The target is the phage head-tail adapter protein from Loktanella sp. 3ANDIMAR09.

Target sequence: MLSEEIAFYPLTGNTPDAARQKTTLRAVVRIGTGDNSSVTGGTSRGWGTRLSAGKGQAHVRRSGQVIPDFRKHDKVRLVDRVGQPFFEILTVHDGPSERIVLELGAT

Starting minibinder sequence: GKRYILEVDLTDVPEERRNEGHFVGAPAILRDAATGEVVREAIINDEIIFFEDPDTGNFLAVPLSALNRYAAAKAPAGSTVRREVTL

Predicted starting complex, target first:
């Protein structure tokens, strides 16, 4: 799969994290259906009813770019895709491998 | 904090989508509350509206919940909704 540009938006709560800057970087991104059909019994479809599950992954190579300090709840935007969709970082897997894996949820 | 006026143009956001909290595609403006000058512009594409400065990379973030959902849901066709926010 080819890498693409993503924009990284560091947050503390719902506000910009003053200690970290918005950046852009390259990642290999795979997005699933984005639909969560496992929701049962819900009666409300109103404001703020957003269902989010792990909908994709971003694989970030460490070499060749500056790696920001990714944290849970930060946002990424897929700037090269139609609609430039945002995703929330659900989990950061920063192990010994060459790549960092970000688990992404729909917003 | 600094006071701004958030303005969201609901022209192309159908009522049923507004009732579901889905404002994707709507233009938004952040104005200085004291001067009325446009400070930033954005297109809503998330539960948080990101108003970026393209020169610096800094951004302001306004949660979409800052809009009064009842006012947004009841706005007439072609309306712009406004809300003072402090950032």

All structures and binding outcomes here are computational predictions, and none has been measured.

## Design 1: G21M and F59K

The binder's G21, in a loop, has no lasting contact with the target. Its F59, on strand 5, rests against the target's Y9, P10, L11, P16 and K22.

The G21M/F59K variant is predicted to bind far less tightly than the starting design, which remains the incumbent, our best design so far. No reliable bound structure emerges. Lysine puts a charge where an aromatic ring met a largely nonpolar patch, a plausible cause, although G21M may also contribute.

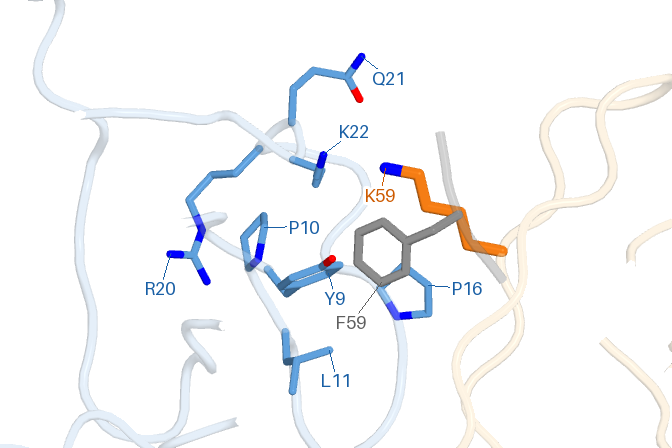
F59K laid onto the earlier pose near target Y9, P10, L11, P16 and K22, with the old side chain gray, the new one orange and target residues blue. Dashes in these pictures mark polar contacts in a single prediction; the text counts only contacts that most of the models share.

## Design 2: N19Q and R69E

N19 lies in the binder's first helix and R69 in its second. Neither keeps in contact with the target.

Variant N19Q/R69E is predicted to be strongly affinity-lowering and is dropped. The model cannot place it with confidence. Contacts offer no explanation, and we cannot separate the longer amide from the charge reversal.

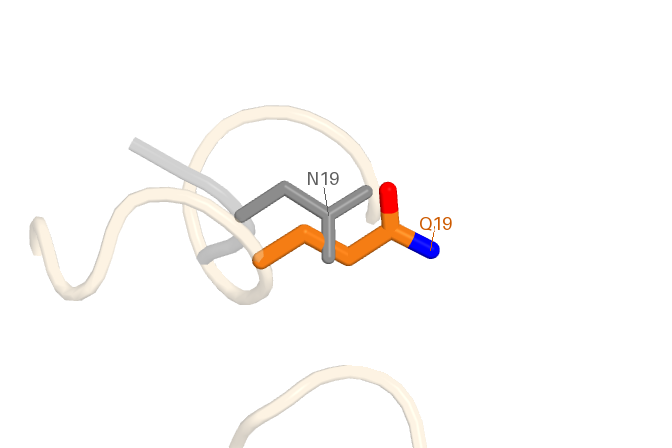
N19Q laid onto the earlier pose, with no target residue close enough to draw.

## Design 3: L60V

The binder's L60, on strand 5, only grazes the target's P16.

With L60V in place, the binder is predicted to underperform the incumbent by a wide margin, so leucine stays. The binding mode becomes uncertain. So faint a contact hardly explains this; the shorter, branched valine may instead disturb the packing of the strand that presents F59.

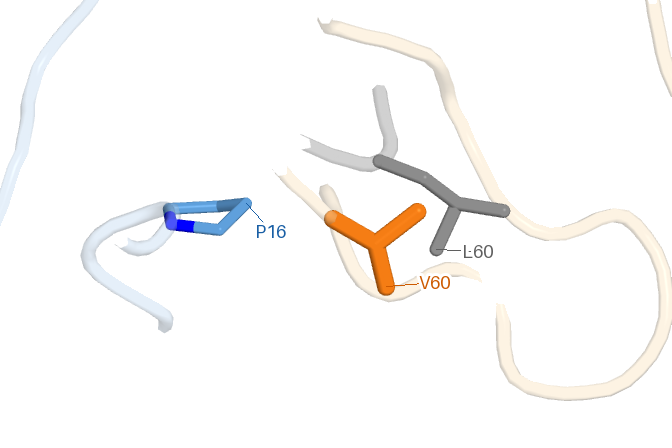
L60V laid onto the earlier pose beside target P16.

## Design 4: R69I

The binder's helical R69, which makes no persistent target contact, now changes alone.

After R69I, the binder is expected to show roughly the same affinity as the incumbent, which stays. Isoleucine does not engage the target either. The positive charge appears dispensable, though this does not tell us whether the glutamate of design 2 is tolerated.

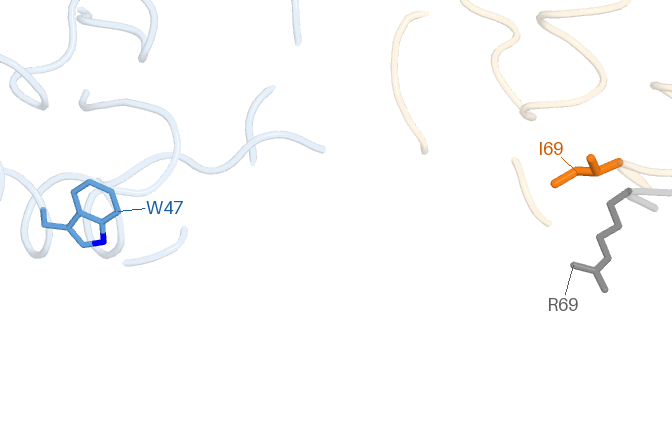
R69I with target W47 nearby.

## Design 5: E20Q and L67R

E20, in the binder's first helix, brushes the target's R45. The binder's loop residue L67 has no regular partner on the target.

The modelled complex with the E20Q/L67R variant is much weaker than the incumbent's, and neither mutation is kept. No dependable pose is found. Neutralizing E20 could remove an attraction to target R45, or arginine at 67 could upset the binder's own packing, but neither idea is tested alone.

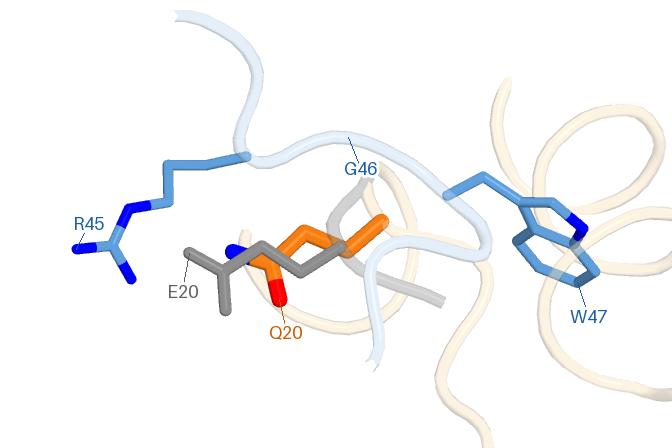
E20Q laid onto the earlier pose near target R45, G46 and W47.

## Design 6: E52D

The binder's E52, on strand 4, packs against and hydrogen-bonds to the target's Y9. It also forms salt bridges with target K22 and R77.

Variant E52D is predicted to be strongly affinity-enhancing and becomes the incumbent. Aspartate keeps the Y9 interactions and the R77 salt bridge, while its contact with K22 becomes one of packing. Elsewhere, binder P63 comes to rest on target N14. Aspartate offers the same charge on a shorter, less flexible side chain, which probably lets the strand sit more comfortably against this basic patch.

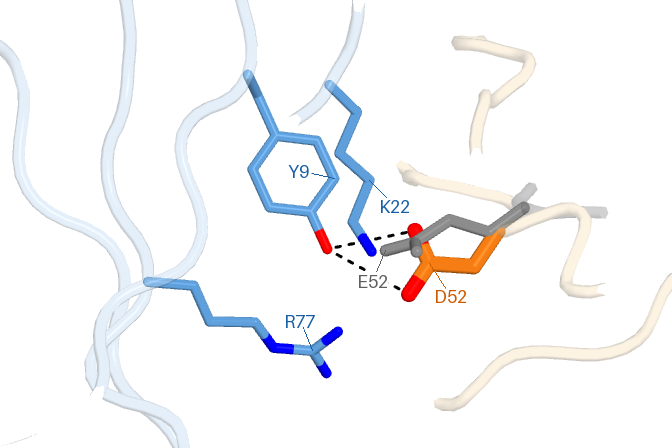
E52D among target Y9, K22 and R77.

## Design 7: N45L and I48L

The binder's loop residue N45 hydrogen-bonds to the backbone of target G83 and Q84 and lies against F86. Binder I48, on strand 4, touches target N14.

With N45L and I48L in place, the binder is predicted to outperform the incumbent, and both mutations are carried forward alongside E52D. L45 gives up the hydrogen bonds but stays on F86. L48 reaches target L11 as well as N14, while binder P63 loses its contact with N14. Better nonpolar packing may outweigh the lost hydrogen bonds, which water can replace at an exposed site. The credit belongs to the pair.

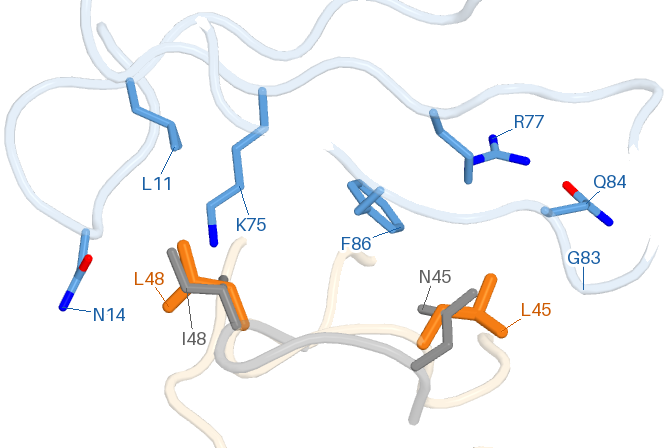
N45L and I48L near target L11, N14, G83, Q84 and F86.

## Design 8: E47N

The binder's loop residue E47 forms a salt bridge with the target's K75.

After E47N, the binder is expected to show a large loss in affinity, so the incumbent stands. The predicted complex is no longer trustworthy. Asparagine is both shorter and neutral, and the missing charge opposite K75 is a likely cause.

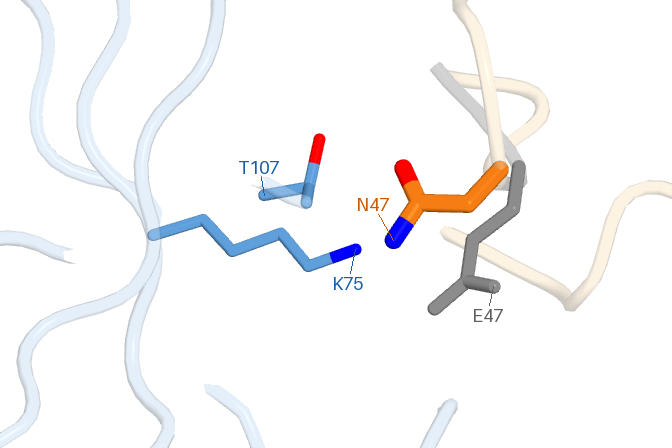
E47N laid onto the earlier pose near target K75 and T107.

## Design 9: L48V

The binder's L48 lies against the target's L11 and N14.

The L48V variant is predicted to bind less tightly than the incumbent, and leucine is retained. Valine touches N14 but not L11, and a salt bridge that binder D52 makes with target K22 in the incumbent disappears. Like the original isoleucine, valine branches right beside the backbone and misses L11, suggesting that leucine's shape supplies useful reach.

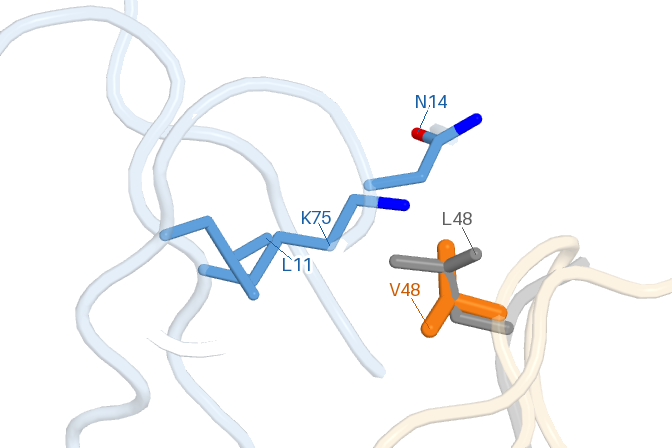
L48V near target L11, N14 and K75.

## Design 10: A61N

The binder's A61, on strand 5, sets its methyl group against the target's P16.

Variant A61N is predicted to be sharply affinity-lowering and is set aside. It yields no convincing complex. Asparagine is larger and polar, so it may crowd the proline ring, which offers its amide no hydrogen bond in return.

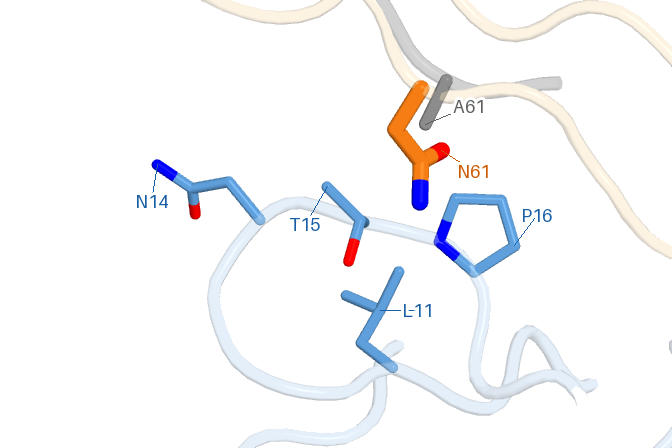
A61N laid onto the earlier pose near target L11, N14, T15 and P16.

## Design 11: F59N

The binder's F59, covering the target's Y9, P10, L11, P16 and K22, is mutated on its own.

With F59N in place, the binder is predicted to fall far short of the incumbent, which is unchanged. Its placement on the target is unresolved. A small amide probably cannot replace the ring's broad nonpolar surface, a reading that also fits the lysine of design 1.

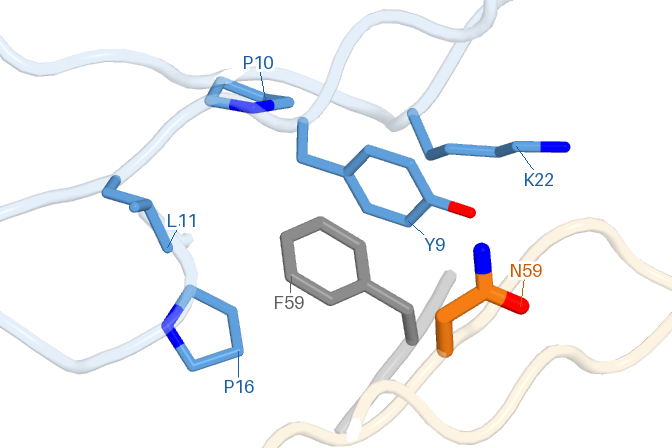
F59N laid onto the earlier pose among target Y9, P10, L11, P16 and K22.

## Design 12: F59W

The same binder phenylalanine, seated between target Y9, P10, L11, P16 and K22, becomes tryptophan.

After F59W, the binder is expected to lose a great deal of affinity, and phenylalanine stays. Tryptophan touches the same target residues, but binder F50, on the neighboring strand, loses its contact with target L11. The larger ring may disturb the packing around it. Together, the substitutions at 59 suggest that this site needs both nonpolar character and the right size.

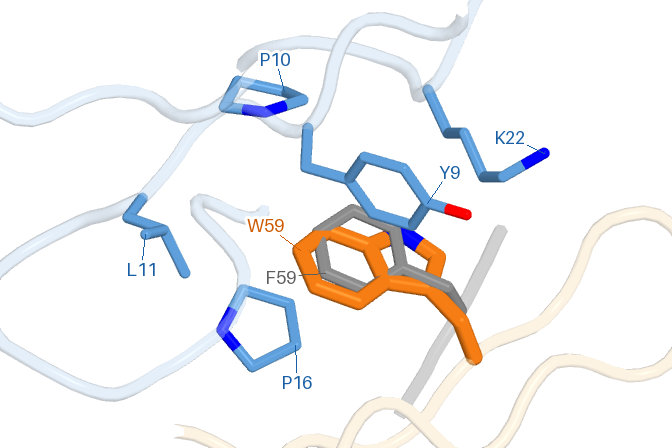
F59W among target Y9, P10, L11, P16 and K22.

## Design 13: G57D and A61F

The binder's loop residue G57 makes a backbone-to-backbone hydrogen bond with the target's K22, and binder A61 touches target P16.

The G57D/A61F variant is predicted to bind much more weakly than the incumbent and is discarded. The model settles on no credible arrangement. Aspartate may resist a loop shape that glycine adopts easily, and phenylalanine may be too bulky beside P16. Either could be responsible.

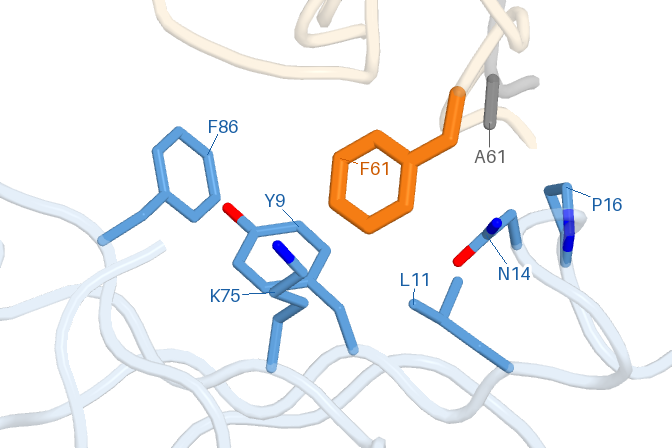
A61F near target Y9, L11, N14, P16, K75 and F86.

## Design 14: L48M and A61R

The binder's L48 contacts target L11 and N14, while its A61 meets target P16.

Variant L48M/A61R is computed to be severely affinity-lowering, so the incumbent remains. Again, the bound structure is unreliable. Every larger residue tried at 61 accompanies such a result, which points to crowding, but only A61N is tested alone and methionine's effect is unknown.

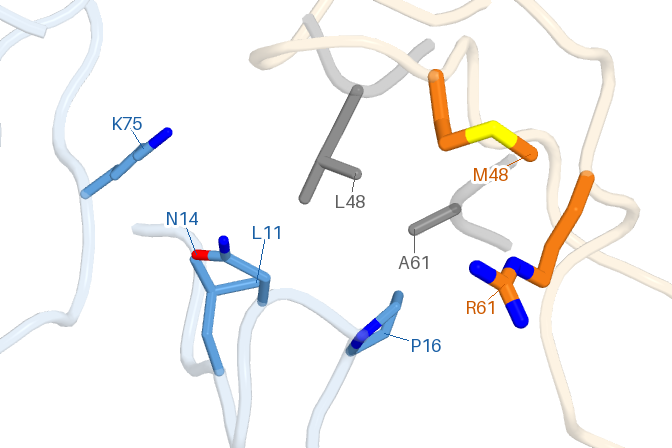
L48M and A61R near target L11, N14, P16 and K75.

## Design 15: E47D

The binder's E47, the salt-bridge partner of target K75, is shortened to aspartate.

With E47D in place, the binder is predicted to roughly match the incumbent, and E47 is kept. The salt bridge survives. Compare design 8: aspartate and asparagine are nearly the same size, yet only the acid preserves predicted binding. Charge seems to matter more than length here.

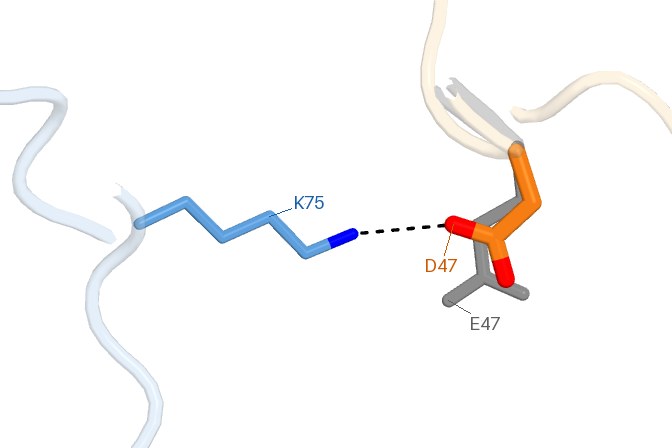
E47D beside target K75.

## Design 16: I43T

The binder's I43, on strand 3, has no sustained contact with the target.

After I43T, the binder is expected to gain affinity, and this variant becomes the incumbent. Threonine makes no lasting contact either, so the contacts do not explain the gain. It keeps the branching that suits a strand while adding polarity, and might act indirectly through the nearby binding loop.

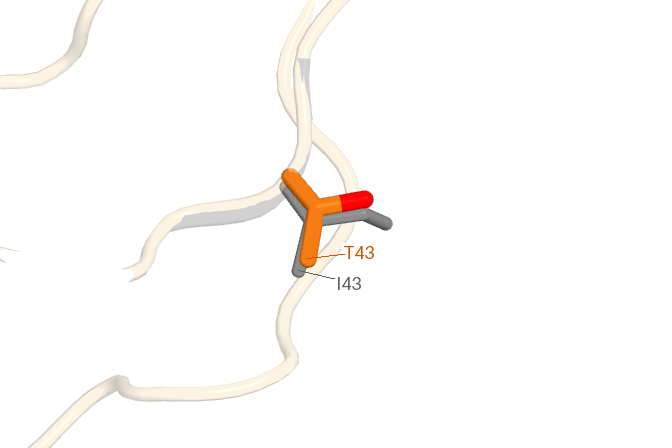
I43T, with no target residue close enough to draw.

## Design 17: L45I

The binder's loop residue L45 leans on the target's F86.

The complex with the L45I variant is predicted to be far weaker than the incumbent's, so leucine stays. Isoleucine still touches F86, but binder D52 loses its salt bridge with target R77, and binder G57 its backbone hydrogen bond with target K22. Both leucine and the original asparagine branch farther from the backbone, so isoleucine's closer branch may strain the loop and shift the binder.

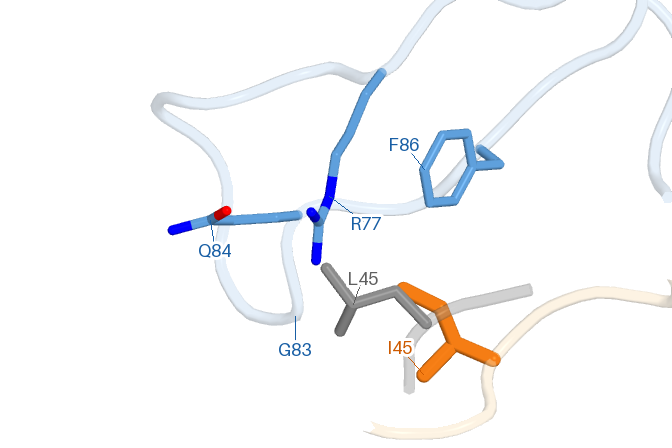
L45I near target R77, G83, Q84 and F86.

## The resulting binder

The best overall is design 16, carrying I43T, N45L, I48L and E52D. Its interface is modelled with confidence, and it is predicted to bind far better than the starting design.

Final sequence: GKRYILEVDLTDVPEERRNEGHFVGAPAILRDAATGEVVREATILDELIFFDDPDTGNFLAVPLSALNRYAAAKAPAGSTVRREVTL

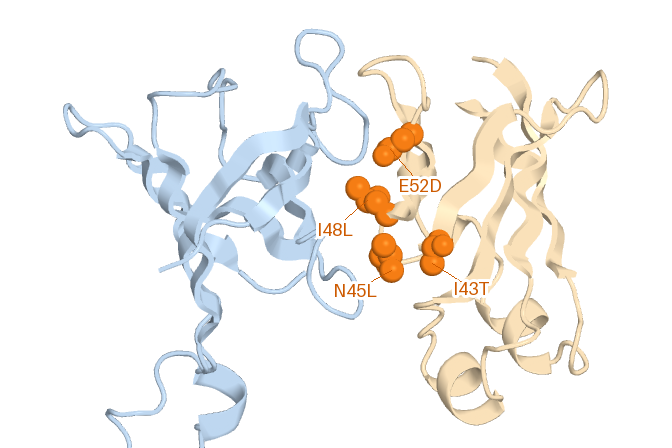
The whole final complex, with the target pale blue, the binder pale orange and side chains that differ from the start as orange spheres.

The predictions favor a closely fitted nonpolar center. Binder F59 covers the patch around target Y9, P10, L11 and P16, with a small alanine at 61 against P16. Binder F50, never mutated here, spans target Y9, L11, K75 and F86. Leucine is preferred at binder position 48, where it reaches target L11, and suits position 45, against target F86.

Around this center, the models favor acids facing the target's basic residues. Binder position 52 does best with aspartate, which meets target Y9, K22 and R77, while position 47 accepts either acid opposite target K75. The binder's D46, also never mutated, pairs with K75 and hydrogen-bonds to target T107, and its G57 bonds to the backbone of target K22. Away from the interface, threonine is favored at binder position 43.

The predictions argue against polar or oversized residues at binder position 59, anything bulkier than alanine at 61, loss of the charge at 47, isoleucine at 45, and valine at 48 or 60. Even a conservative swap needs checking, since it can keep its own contacts while others across the interface are lost.